Biochemist: The target is the Na+-translocating membrane potential-generating system MpsC domain-containing protein from Stanieria.

Target sequence: MSNQSINKKALEDILSPKIKSIYKNQLKHQLDNISYYLFERTLIVILEGTVTAPEKILNNHQKICLAKQVRKVIDNAIQPQIRSIIEEAMNVKVIDFLCDTTLESNCTSAIVIFERQKPLNSSI

Starting minibinder: SEERKRLLIKISRIIDRSGLSPRFKALLKYVFVAYPGDEEIEKAVAKIFGGKKSLKDAVRKKYPGINLDNKEDALEEAEEEAEEEDEDEDEDED

Structural biologist: All structures and binding outcomes here are computed predictions, not measurements.

Biochemist: The first variant changes the binder's E to A at position 3, L to I at 7, F to Y at 32 and V to I at 45. Is it predicted to bind tighter or looser than the starting design?

Structural biologist: Far looser, with no reliable pose. The original F32, in helix 2, lies among target L27, T52, P54, V70 and I74. A hydroxyl may suit that greasy patch poorly, but four mutations share the blame.

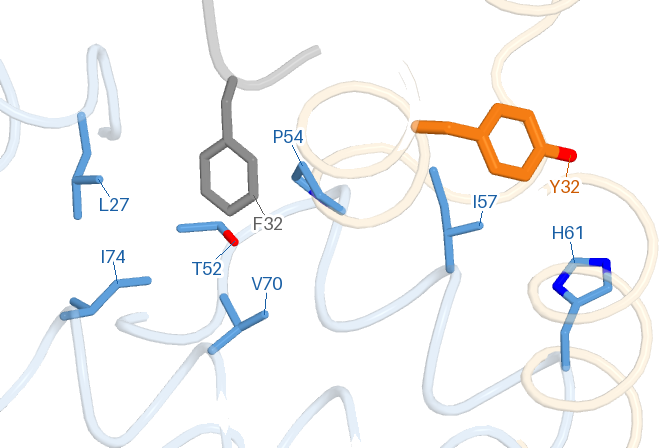
F to Y at 32 near target L27, P54 and V70, with the old side chain gray, the new orange and target residues blue. Only one of the repeated predictions is pictured each time, with dashes for its possible hydrogen bonds; a bond that most other predictions lack is treated as absent in the text.

Biochemist: Where does S to D at position 18 stand against the parent, our best design so far?

Structural biologist: Far behind in predicted binding, without a dependable pose. This loop serine rests against target L66, where a charge is plausibly costly.

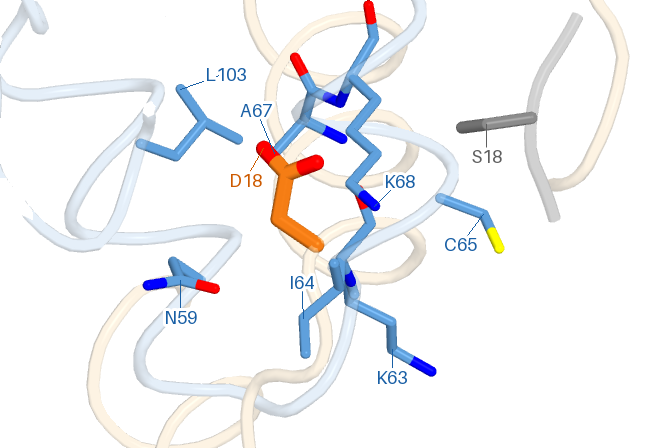
S to D at 18 near target K63, I64 and C65.

Biochemist: Would I to L at position 14, P to M at 36, L to A at 55 and E to N at 79 beat the parent?

Structural biologist: Most likely, by a wide margin, so this becomes the parent. In helix 1, L14 keeps isoleucine's contacts with target Q69, V70 and V73. M36 reaches target L27, and N79 hydrogen-bonds to target H61, where neither predecessor had a steady contact. Position 55 still has none. The added packing and hydrogen bond may help, but the pose also shifts, and no mutation can claim sole credit.

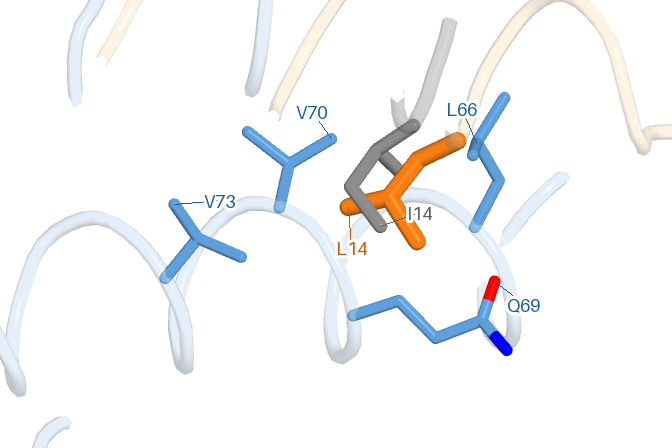
I to L at 14 beside target L66, Q69, V70 and V73.

Biochemist: Is A to E at position 58 tighter or looser?

Structural biologist: Looser, in the prediction. Neither side chain at this helix 4 site steadily touches the target, so contacts don't explain it.

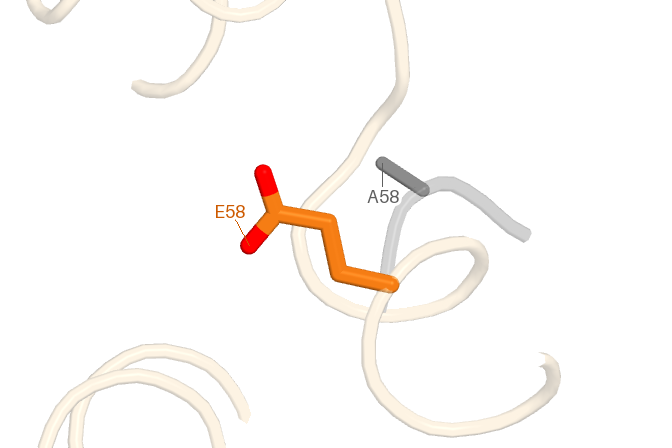
A to E at 58, with no target residue nearby.

Biochemist: Where does K to E at position 53 stand?

Structural biologist: Far behind, as modelled. This loop position makes no lasting target contact either way, yet binder D86 and E89 lose their salt bridges to target K63, and D86 leaves H61. The charge reversal may act indirectly.

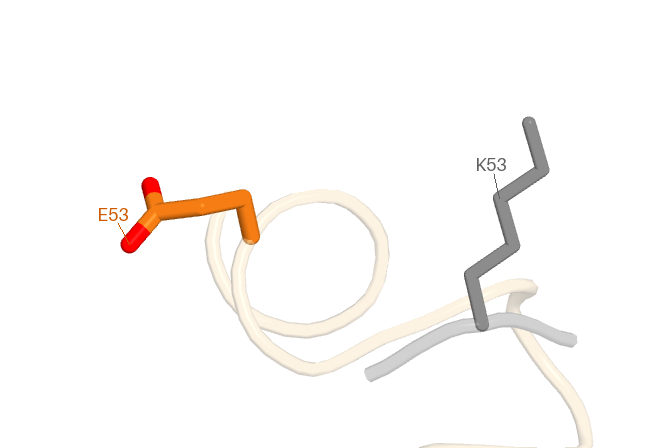
K to E at 53, with no target residue nearby.

Biochemist: Would L to R at position 20, F to H at 32, E to Y at 83 and E to R at 85 improve on the parent?

Structural biologist: Probably not; it falls far short and finds no convincing pose. L20 lies against target K63 and E85 grazes it, so arginines there could be repelled. Histidine may also weaken F32's nonpolar packing, and E83 normally touches target H61. These effects can't be separated.

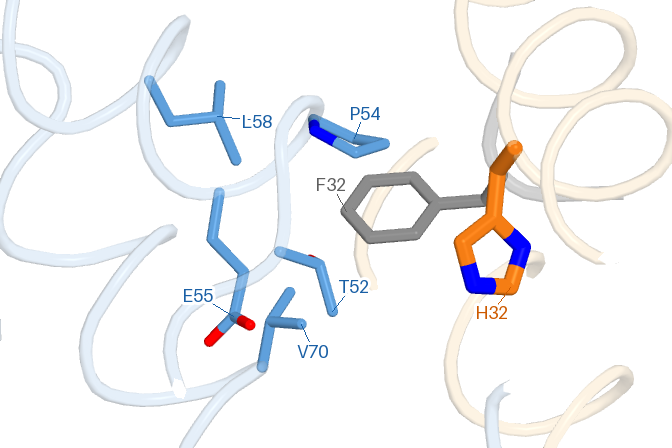
F to H at 32 near target P54, E55, L58 and V70.

Biochemist: Does K to D at position 52 tighten or loosen binding?

Structural biologist: It is expected to loosen it greatly. Neither residue holds a target contact. Elsewhere, binder E42 gains a salt bridge to target K28, but L75 leaves target A53, and N79 and A82 leave H61. As with its neighbor, an acid here seems to unsettle helix 5 from a distance.

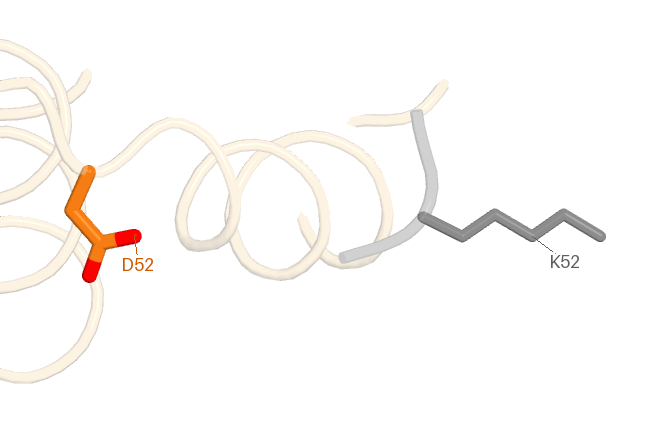
K to D at 52, with no target residue nearby.

Biochemist: How do L to Q at position 7, V to I at 31, A to E at 78 and A to V at 82 place?

Structural biologist: Far behind in the prediction, with no trustworthy pose. L7 normally meets target V73 and I74, poor partners for a polar amide. The others add bulk beside target P54, I57 and H61, so the cause stays open.

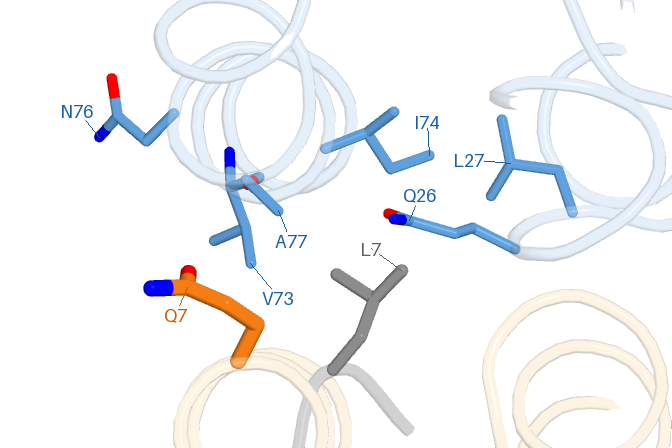
L to Q at 7 near target V73, I74 and A77.

Biochemist: Would A to H at position 82 win?

Structural biologist: Probably not; they'd be about even, so the parent stays. Histidine gives up alanine's contact with target H61, and N79's hydrogen bond goes too. New packing of binder F24 on target K63 and Y35 on H29 may compensate.

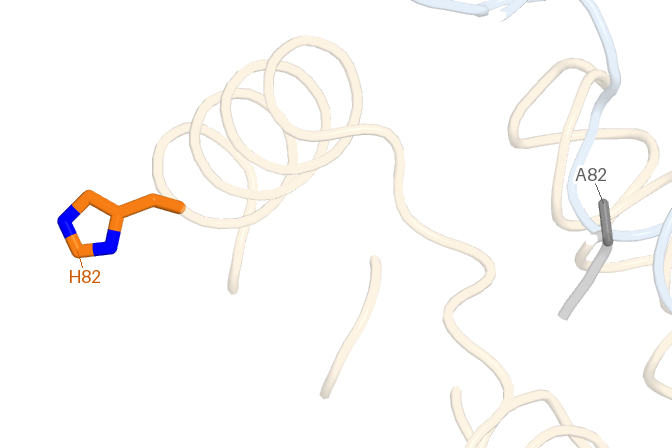
A to H at 82, with no target residue nearby.

Biochemist: Tighter or looser with E to L at position 3, R to Y at 4, Y to E at 35 and E to A at 85?

Structural biologist: Neither; predicted affinity roughly matches the parent's. L3 now packs against target Q26 and A77. Y4 keeps Q26 but loses arginine's contacts with N25 and K28. E35 keeps target P54 and trades A53 for T52, while position 85 still only brushes K63. Gains and losses may cancel.

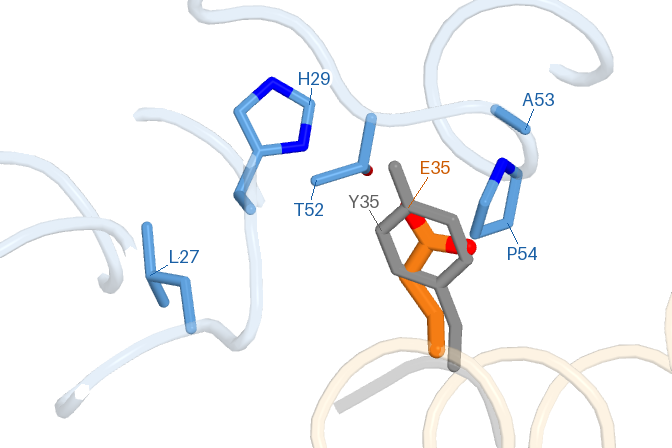
Y to E at 35 near target T52, A53 and P54.

Biochemist: Where does L to I at position 28 land?

Structural biologist: About level, as computed. This helix 2 residue keeps target L58 and adds I57, without evident benefit. Either hydrophobic shape seems acceptable, and the parent keeps leucine.

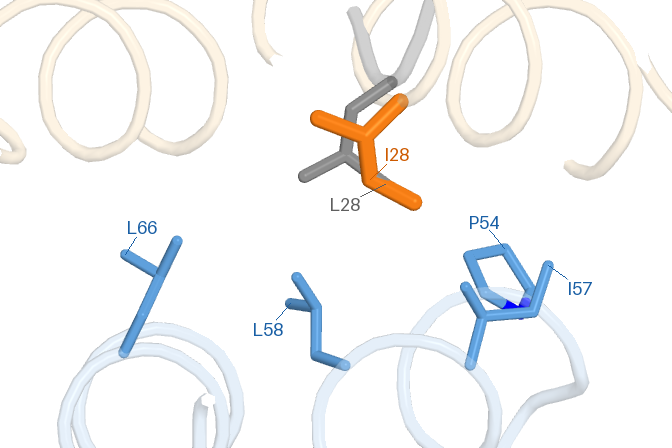
L to I at 28 near target P54, I57 and L58.

Biochemist: Would E to R at position 3, K to I at 10, V to A at 31 and M to E at 36 outdo the parent?

Structural biologist: Probably not; it lags far behind, with no settled pose. The original residues graze target Q26 and pack against V73, P54 and L27, respectively. Shrinking V31 and putting a charge beside L27 could both cost nonpolar contact, though neither is tested alone.

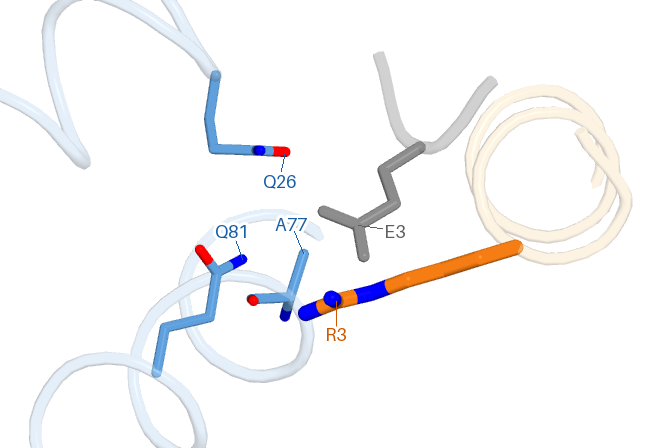
E to R at 3 near target Q26, A77 and Q81.

Biochemist: Tighter or looser with L to F at position 20, Y to Q at 35, G to D at 65 and L to P at 68?

Structural biologist: Predicted far looser, and the pose is uncertain. L20 normally touches target K63, and Y35 covers A53 and P54. Since glutamate at 35 appears in a level variant, losing that ring needn't be the cause. The mutations at 65 and 68, away from the target, might strain the binder's loop.

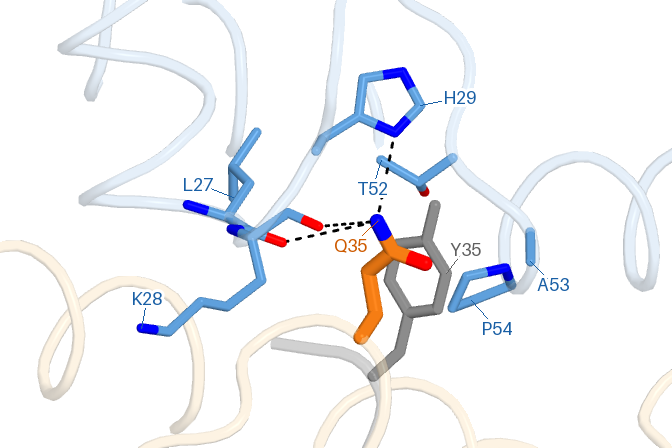
Y to Q at 35 near target T52, A53 and P54.

Biochemist: Where does I to M at position 15 stand?

Structural biologist: Far behind by prediction, with no credible pose. I15 only skims target L66, so its contacts explain little. Its branched shape may instead support the binder's own packing.

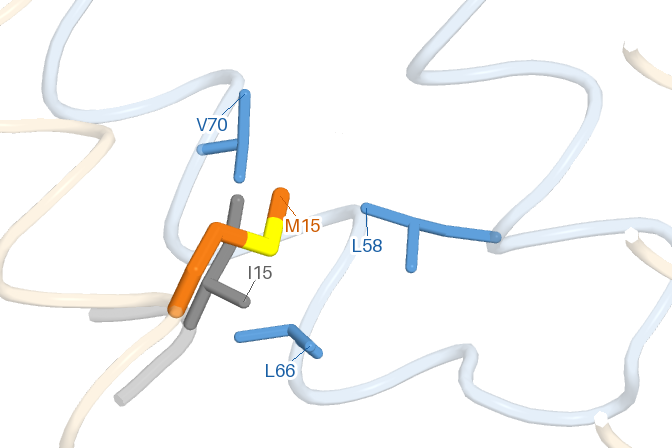
I to M at 15 near target L58, L66 and V70.

Biochemist: Would R to M at position 4 beat the parent?

Structural biologist: Most likely, and by a lot; it becomes the parent. Methionine keeps target Q26 while giving up the hydrogen bond to N25's backbone and the contact with K28. Binder F24 and L28 gain target I57, though F32 leaves L58. A flexible, uncharged side chain may seat the helices better. Removing the charge may not suffice, since the variant containing Y4 only draws level.

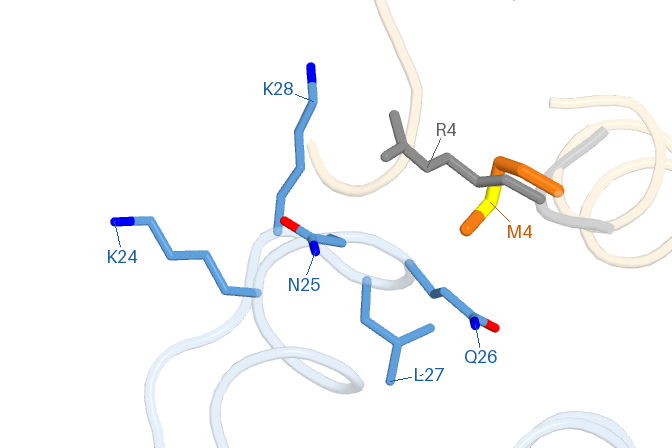
R to M at 4 near target N25, Q26 and K28.

Biochemist: Finally, is K to I at position 10, I to W at 15, Y to Q at 35 and A to L at 82 tighter or looser?

Structural biologist: Far looser in the model, with no reliable pose. The parent's residues meet target V73, L66, P54 and H61, respectively. Tryptophan at 15 is a suspect, given methionine's result there, but it isn't isolated.

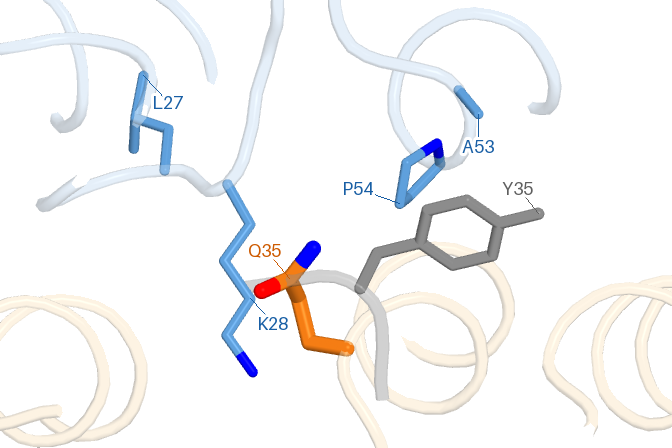
Y to Q at 35 near target L27, A53 and P54.

Biochemist: Which design is best overall?

Structural biologist: The one carrying M4, L14, M36, A55 and N79. It is predicted to bind far better than the start, with a confidently modelled interface.

Final sequence: SEEMKRLLIKISRLIDRSGLSPRFKALLKYVFVAYMGDEEIEKAVAKIFGGKKSAKDAVRKKYPGINLDNKEDALEEANEEAEEEDEDEDEDED

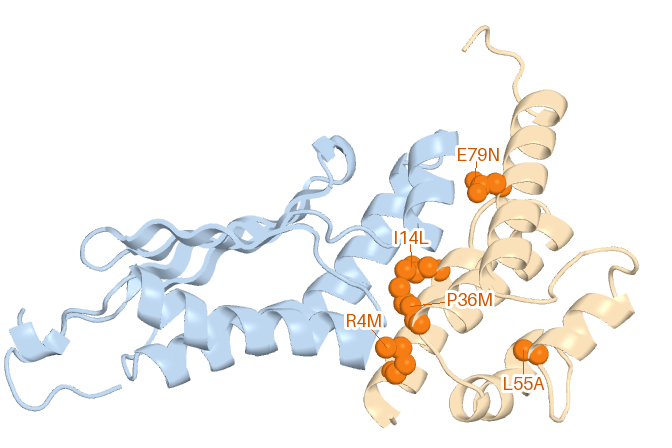
The final complex, with the target pale blue, the binder pale orange and the mutated side chains as orange spheres.

Biochemist: What does this target want from a binder?

Structural biologist: The predictions favor a mostly hydrophobic face with a polar edge. On helix 1, that means methionine at 4 against target Q26, and aliphatic L7, I11 and L14 across target V70, V73 and I74. On helix 2, F24, leucine or isoleucine at 28, V31, F32 and M36 cover target L27, P54, I57 and L58. At the edge, binder N79 and D86 hydrogen-bond to target H61, and D86 pairs with K63.

They favor keeping I15 and S18, and avoiding acids at binder positions 18, 52, 53 and 58, although the last three don't steadily touch the target. Polar replacements at 7 and 32 also look risky, but that evidence comes only from combined mutations.